Interviewer: The target is a glutaredoxin domain-containing protein from Planctomycetota: MNPTGELLVFTQETCPKCDEAKKKLKAAGMEYKEIRVDTIEGRAEFALHISSINTTPAFYYNGAEYRKVEDVLKQRGK

The starting antibody Fv has heavy (HC) and light (LC) chains, each numbered sequentially: VH: QVHLQQSGAELLRPGTSVKMSCKASGYNTNIYRMGWTKQRPGHGLEWIGDIVPISGKANYNEKFKGKATLTADKSSSTAYMQFSSLTSEDSAIYYCARADEDKPGLGTFAYWGQGTSVTVSS VL: DIILTQDELSNPVTSGESVSISCRSSKSLLDDNGDKQFNWFLQRPGQSPQLLIYLASKRSSGVSDRFSGSGSGTDFTLEISRVKAEDVGVYYCQQTLELPYTFGGGTKLEIK

The two are predicted to dock like this:
């Protein structure tokens, strides 16, 4: 299920900033679904949600794309 | 094998519109970003914009907003670019390109069409 | 917009020798992951652009190891060893750090 308020985190295998972002989300107690874009299924999910970001991590939350985990955390509870 | 086939050359009058196409072949054509680039002699390459076919979401170079309209037909794996209100400055070769198959838009368009020549005559 | 500046090669290159092509950016192209959002393309006469190098230093699939890219964030270099006739064309750099993506003016490689 992909309910309203679900955070999607798009990651790749070799991505230090992805690891940092996941650590920050865990520390903040924010739940998320990790989507590996190095799979066809993950790439399809990326294409459905992300249009302007060409790097990982990328975030999709409440209908918007984000480049930085900090910006996602600002949206929590909205 | 990824292949991009672009529509044929166009000779057009000022003030008219043109819609050019780029047909992609290969697997999963609708999930990879399709970009458009303008090339004029002496002016190099200009990125116009790109579109994600499955979502229909597009990004535009601000210079081309209102001028270019990007669309995609998922069923035919064809991306389109329409230019309006043509002037002589629009005479150029236009390339479509597709992002790498296995990487999310690392800013690289690895597959390129053959180009569509557009000439806007007086 | 980020401006990319490429120098001209003043003379045709001797076949078999090495050549360096430079590209300078008006802004650092380093993203938050420490990756350089910078590409090199070759456009051979009468052909479409071909991706050579992405992320400043990674060779695209099928590109000869005679091509090598490097860079510091604002200053980037493409090295071509043992230059061959098939390397003739115009080399374009491109930044993809921020929209609109931009290209350098091109550097023409000719062989004498």
């Amino acid at each position: 299920m992909n309910p309203t308020g679900e955070l999607l985190v798009f990651t790749q295998e070799t991505c230090p900033k992805c690891d940092e972002a996941k650590k920050k989300l865990k520390a903040a107690g924010m739940e998320y679904k990790e989507i590996r874009v190095d799979t066809i299924e993950g790439r399809a999910e990326f294409a459905l949600h992300i249009s302007s970001i060409n790097t990982t991590p990328a975030f999709y939350y409440n209908g918007a794309e984000y480049r930085k985990v900090e910006d996602v955390l600002k949206q929590r509870g909205k | 094998q990824v292949h991009l086939q672009q529509s044929g050359a166009e000779l057009l009058r000022p003030g008219t519109s043109v819609k050019m196409s780029c047909k992609a072949s290969g697997y999963n054509t609708n999930i990879y970003r399709m970009g458009w680039t303008k090339q004029r002699p002496g002016h190099g390459l200009e990125w116009i914009g790109d579109i994600v076919p499955i979502s229909g979401k597009a990004n535009y170079n601000e210079k081309f907003k209102g001028k270019a309209t990007l669309t995609a037909d998922k069923s035919s794996s064809t991306a389109y670019m329409q230019f309006s209100s043509l002037t002589s400055e629009d005479s150029a070769i236009y390339y479509c390109a597709r992002a790498d198959e296995d990487k999310p838009g690392l800013g690289t368009f690895a597959y390129w069409g053959q180009g569509t020549s557009v000439t806007v005559s007086s | 917009d980020i401006i990319l500046t490429q120098d001209e090669l003043s003379n045709p290159v001797t076949s078999g020798e090495s050549v360096s092509i430079s590209c300078r950016s008006s802004k650092s192209l380093l993203d938050d992951n420490g990756d350089k959002q910078f590409n090199w393309f070759l456009q051979r006469p009468g052909q479409s652009p071909q991706l050579l190098i992405y992320l400043a230093s990674k060779r695209s699939s099928g590109v000869s190891d005679r091509f090598s890219g490097s860079g510091s964030g604002t200053d980037f270099t493409l090295e071509i060893s043992r230059v061959k006739a098939e390397d003739v064309g115009v080399y374009y750099c491109q930044q993809t750090l921020e929209l609109p993506y931009t290209f350098g003016g091109g550097t023409k490689l000719e062989i004498k």

Designer: All structures and binding effects here are model predictions and should not be taken for experimental results.

Interviewer: What does D to E at HC position 100, in CDR-H3, do?

Designer: Predicted binding is about the same, so the starting design remains the reference. Aspartate only grazes target R43, while glutamate hydrogen-bonds to it through its backbone, and HC L106 also meets R43. A backbone bond presumably has little use for a longer side chain.

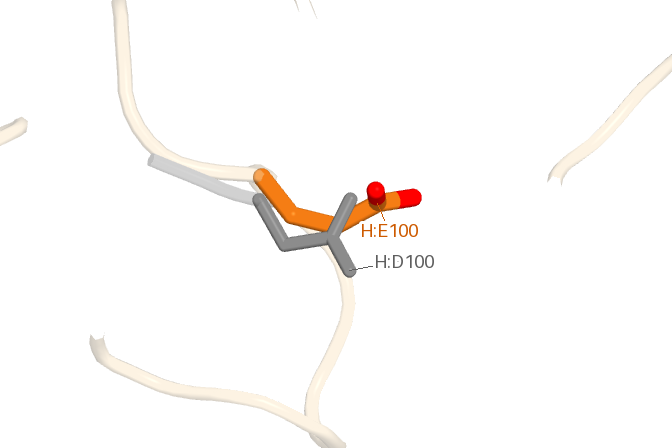
D to E at HC position 100, old side chain gray and new orange, with no target residue (blue in other close-ups) near enough to draw. Each close-up shows one of several predicted models, with close polar atoms joined by dashes; the discussion ignores those that don't recur across predictions.

Interviewer: And R to K at HC position 33 with P to K at HC position 104?

Designer: This candidate is superior by the score and becomes the reference. In CDR-H1, K33 keeps arginine's packing against target S51 and the bond to its backbone. In CDR-H3, proline brushes target Q12 and N54, lysine only Q12, and HC L106 gains contact with target R43. Removing proline may free the loop, but this pair alone cannot assign the credit.

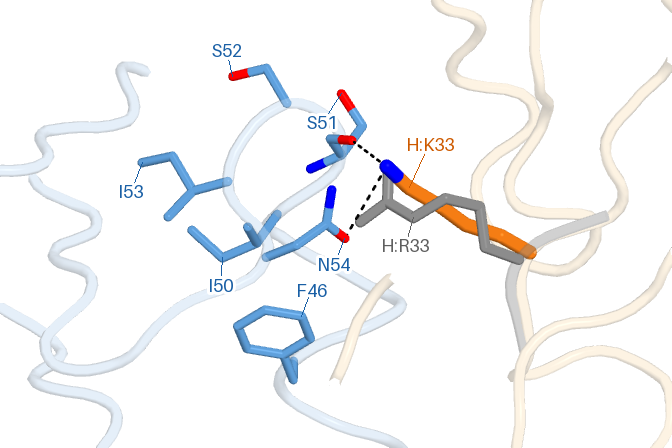
R to K at HC position 33, with target F46 and I50 through N54.

Interviewer: What about D to E at LC position 32, in CDR-L1?

Designer: The score hardly moves, and aspartate stays. Both acids rest against target K17, but the salt bridge to target K68 becomes simple packing, while HC K103 reaches target D38. That salt bridge may be dispensable.

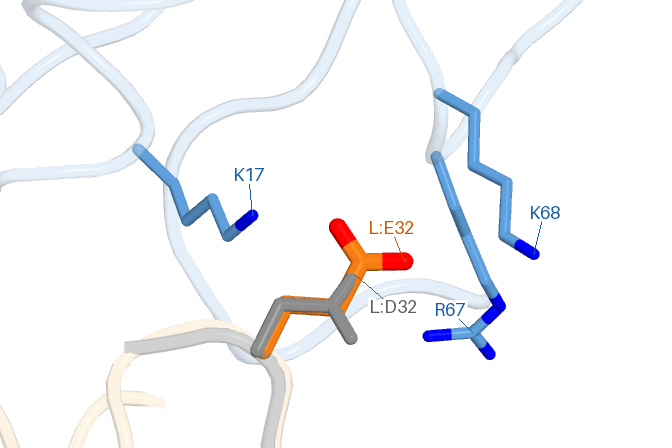
D to E at LC position 32, with target K17, R67 and K68.

Interviewer: How does S to K at HC position 55, in CDR-H2, fare?

Designer: Predicted binding is far weaker. Serine sits against target L48, whereas lysine bonds to the backbone of target H49, a bond HC K57 loses. HC V52 also leaves target S51, and HC N28 leaves target I40. Despite new CDR-H3 contacts, a second long cation near HC K57 seems to disturb the fit.

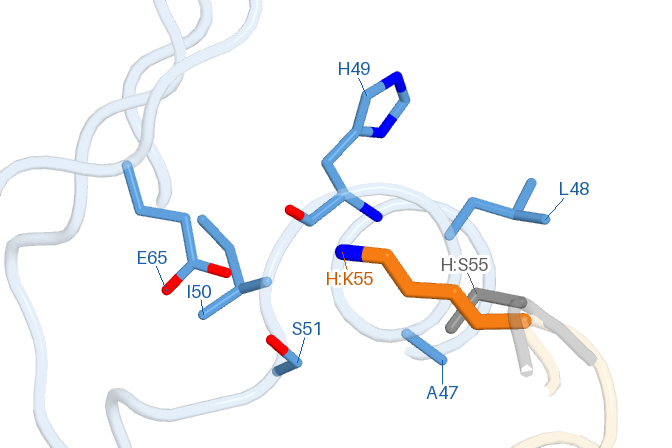
S to K at HC position 55, with target A47 through S51 and E65.

Interviewer: And N to Q at LC position 33?

Designer: It is level with the reference and is not kept. Asparagine bonds to the backbones of target K17 and T56. Glutamine gives up the K17 bond but adds packing and another bond at T56, so the longer amide appears to make an even trade.

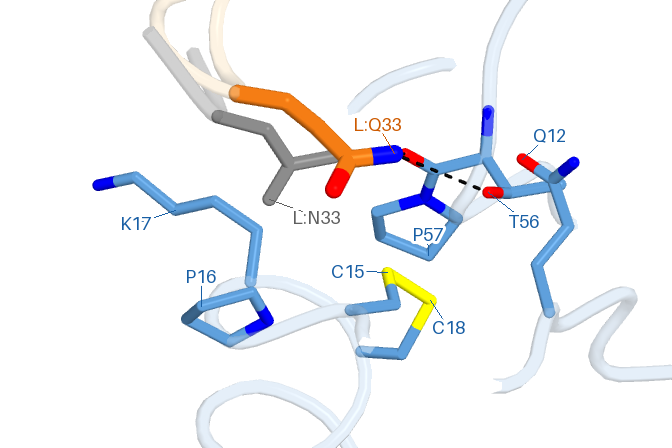
N to Q at LC position 33, with target residues including K17 and T56.

Interviewer: What follows from Y to Q at HC position 32, in CDR-H1?

Designer: The candidate is inferior by the score. Tyrosine lies against target R43, which glutamine scarcely reaches. A broad ring probably supports arginine better than a flexible amide, even though the HC E101 backbone gains a bond to R43.

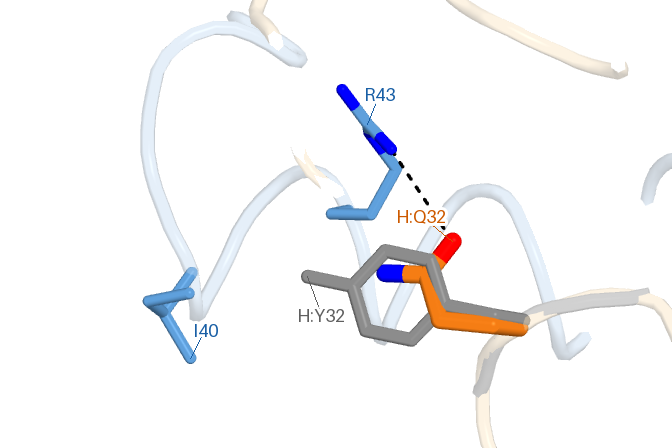
Y to Q at HC position 32, with target I40 and R43.

Interviewer: What about V to F at HC position 52, in CDR-H2?

Designer: Predicted binding is stronger, making this the new reference. Valine contacts target A47 and S51, and phenylalanine adds F46 and I50. The backbones of HC D100 and E101 gain bonds to target R43, although HC K57 trades its bond to target H49 for packing. The larger aromatic side chain likely fills this mostly nonpolar patch better.

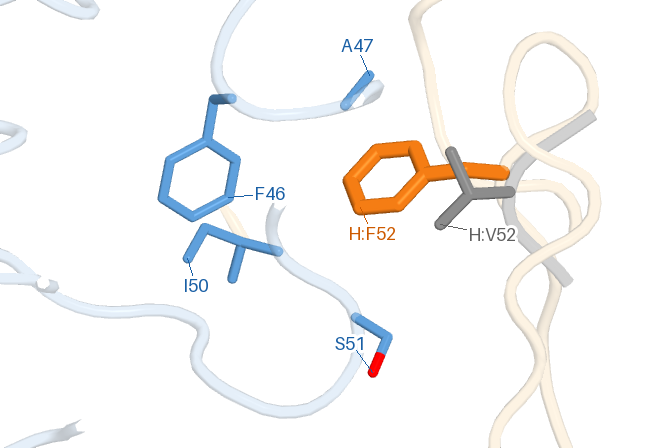
V to F at HC position 52, with target F46, A47, I50 and S51.

Interviewer: And Y to F at HC position 32?

Designer: Predicted binding is essentially unchanged, so tyrosine remains. Either ring lies against target R43. Together with the glutamine result, this suggests that the ring matters and the hydroxyl is optional.

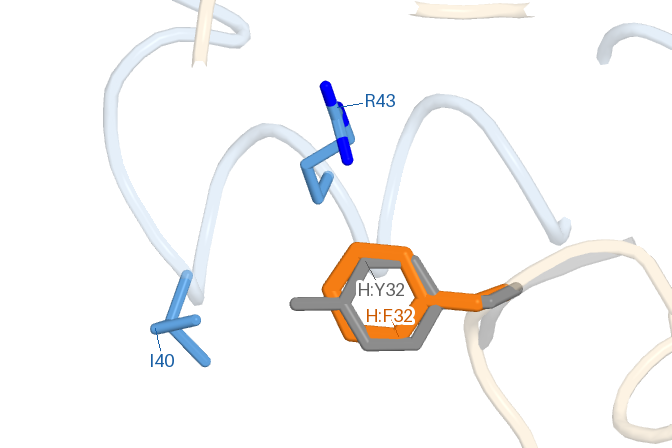
Y to F at HC position 32, with target I40 and R43.

Interviewer: How does L to Y at LC position 99, in CDR-L3, compare?

Designer: It roughly ties with the reference, and leucine stays. Leucine skims target S52, while tyrosine packs there and bonds to target N54. HC K33 also gains a bond to N54, but LC T96 loses its own, and HC F52 leaves target S51. The gains and losses may cancel.

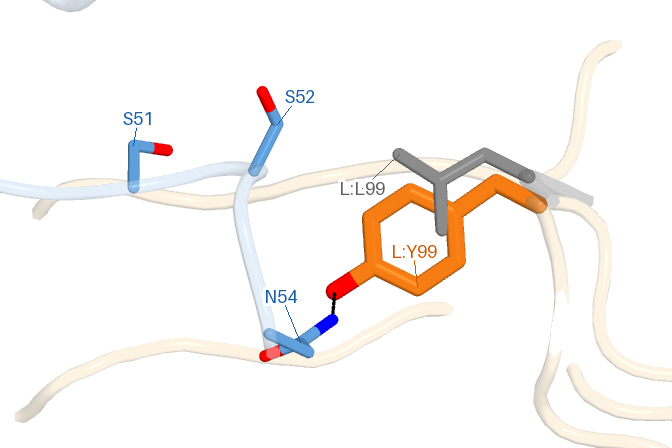
L to Y at LC position 99, with target S51, S52 and N54.

Interviewer: What happens with K to S at HC position 103, in CDR-H3?

Designer: Serine is superior by the score and is carried forward. Lysine contacts target D38 and bonds through its backbone to target Q12. Serine keeps both interactions, adding a side-chain bond to Q12 and packing against target V37. Neighbouring HC K104 now settles against target Q12 and T14. A small polar residue plausibly lets the loop sit closer.

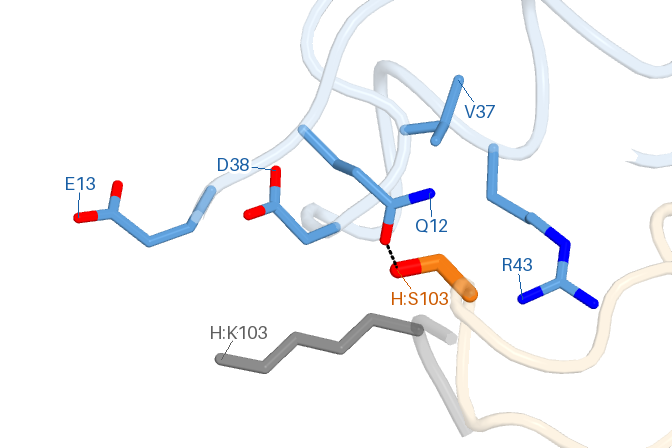
K to S at HC position 103, with target Q12, E13, V37, D38 and R43.

Interviewer: And D to Y at HC position 102 together with N to D at LC position 33?

Designer: Predicted binding is much weaker. HC D102 has marginal contact with target R43, and tyrosine finds no lasting partner. LC D33 keeps target K17 but loses packing against C15 and P16 and the bond to the T56 backbone, perhaps because aspartate lacks asparagine's hydrogen-bond donor. HC S103 also loses both bonds to target Q12. Either substitution could be responsible.

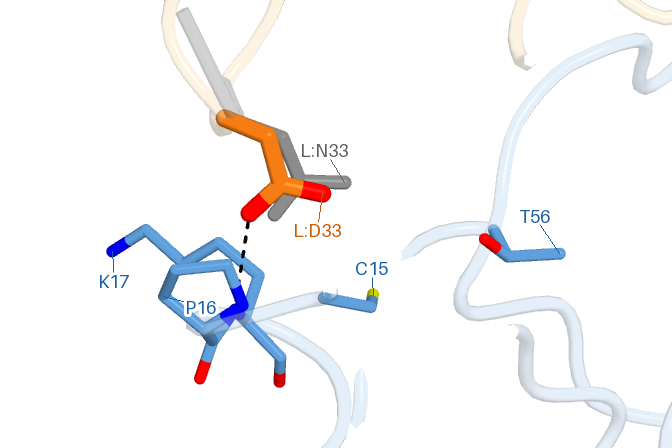
N to D at LC position 33, with target C15, P16, K17 and T56.

Interviewer: What about K to S at HC position 33 with Y to K at LC position 101?

Designer: By the score, that pair is inferior. HC S33 loses lysine's bond to the target S51 backbone, probably for lack of reach. In CDR-L3, K101 only grazes target N54, to which tyrosine bonds. Two links to the same target loop disappear together, so their costs cannot be separated.

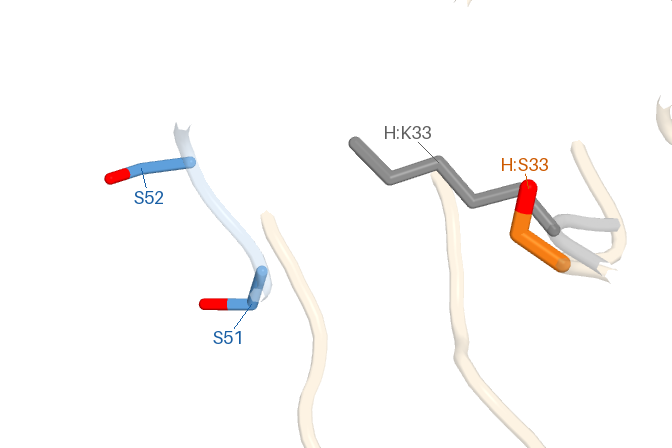
K to S at HC position 33, with target S51 and S52.

Interviewer: How does K to F at HC position 104 turn out?

Designer: It gives weaker predicted binding. Phenylalanine still rests against target Q12 and T14, but lysine's bond to the T14 backbone is gone, as are the HC S103 bonds to Q12. Packing alone seems insufficient on this polar loop.

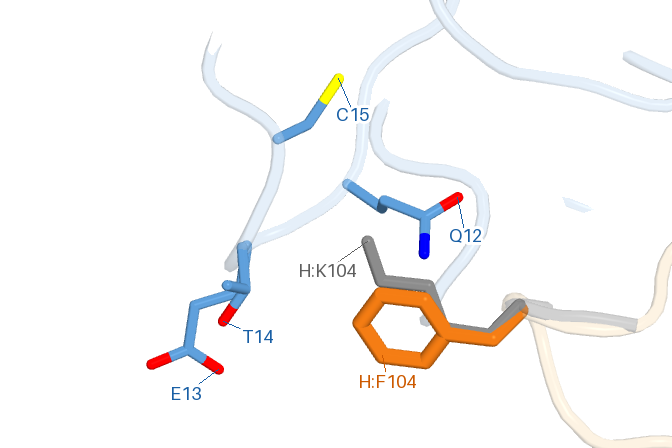
K to F at HC position 104, with target Q12 through C15.

Interviewer: And F to Y at HC position 52?

Designer: The two score about equally, and phenylalanine is retained. Tyrosine keeps target A47 and S51 but loses F46 and I50. The advantage over valine may therefore come from aromatic bulk generally, as those two contacts do not explain it.

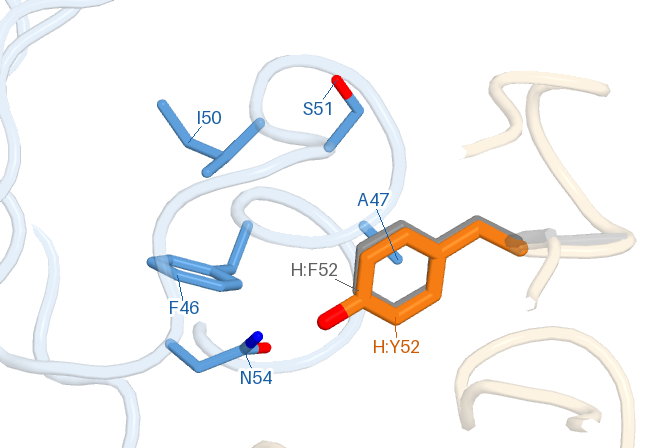
F to Y at HC position 52, with target F46, A47, I50, S51 and N54.

Interviewer: What does L to S at HC position 106, in CDR-H3, do?

Designer: The candidate is far inferior by the score. Leucine nestles among target R43, F46, N54 and T55, while serine offers only a backbone-to-backbone bond with N54. HC D100 and E101 lose their bonds to target R43, and HC S103 loses its backbone bond to target Q12. Leucine's nonpolar bulk probably anchors the whole loop.

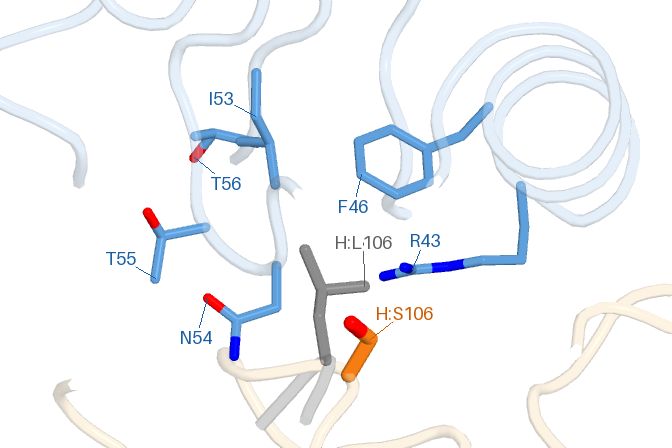
L to S at HC position 106, with target R43, F46 and I53 through T56.

Interviewer: What about I to Y at HC position 31 with Y to Q at LC position 101?

Designer: Predicted binding holds about steady, and neither is adopted. HC I31 contacts target R43 and A44, whereas tyrosine covers I40 and A44, with HC N28 also reaching I40. LC Q101 loses the bond to target N54. Either that bond is worth little or the CDR-H1 packing offsets its loss.

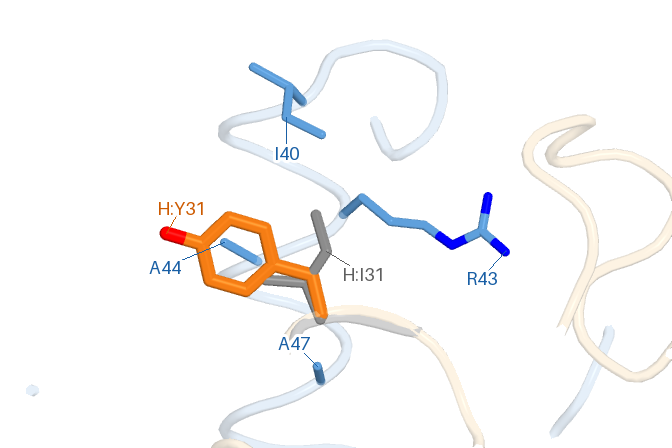
I to Y at HC position 31, with target I40, R43, A44 and A47.

Interviewer: And K to P at HC position 104, restoring the starting residue?

Designer: Predicted binding is far weaker. Lysine's contacts with target Q12 and T14 vanish, and proline makes no stable replacements. HC S103 also loses its backbone bond to Q12 and its packing against target V37 and D38. Proline's rigidity likely misshapes the loop. This isolates the value of K104 in the present reference and suggests that it contributes to the earlier paired gain.

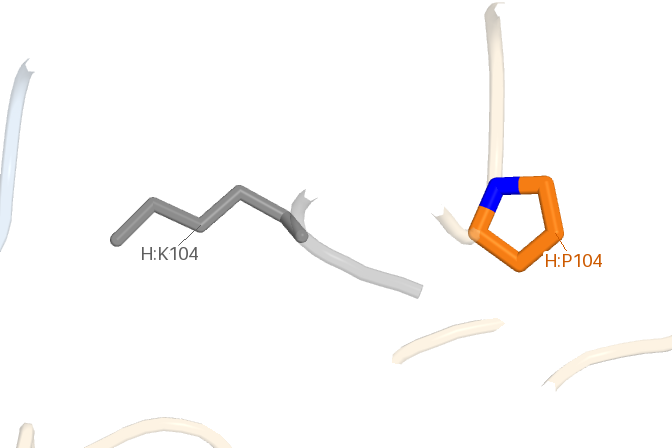
K to P at HC position 104, with the old binder laid onto the new pose and no target residue near enough to draw.

Interviewer: Which design is best overall?

Designer: The one carrying HC K33, F52, S103 and K104, with the LC unchanged. It is far superior to the start by the score, and its interface is predicted with confidence: VH: QVHLQQSGAELLRPGTSVKMSCKASGYNTNIYKMGWTKQRPGHGLEWIGDIFPISGKANYNEKFKGKATLTADKSSSTAYMQFSSLTSEDSAIYYCARADEDSKGLGTFAYWGQGTSVTVSS VL: DIILTQDELSNPVTSGESVSISCRSSKSLLDDNGDKQFNWFLQRPGQSPQLLIYLASKRSSGVSDRFSGSGSGTDFTLEISRVKAEDVGVYYCQQTLELPYTFGGGTKLEIK

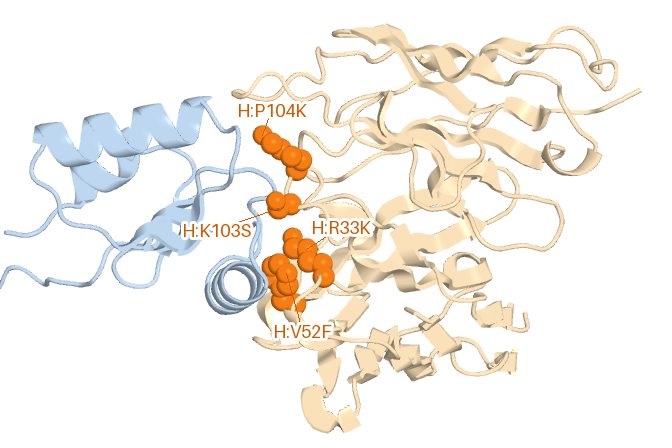
The final complex, target pale blue and binder pale orange, with side chains that differ from the start as orange spheres.

Interviewer: What does this target want from a binder?

Designer: The predictions favor a CDR-H3 with nonpolar HC L106 against target R43 and F46, small polar HC S103 at target Q12, and flexible, hydrogen-bonding HC K104 at target T14. They also favor aromatic rings at HC position 32, against target R43, and HC position 52, beside target A47 and S51. Less certainly, they support a long donor at HC position 33 for target S51 and an amide at LC position 33 for target K17 and T56.

They disfavor lysine at HC position 55, glutamine at HC position 32, proline or phenylalanine at HC position 104, and serine at HC position 106. An added hydrogen bond often brings no predicted gain, and the largest losses come when neighbouring contacts give way too.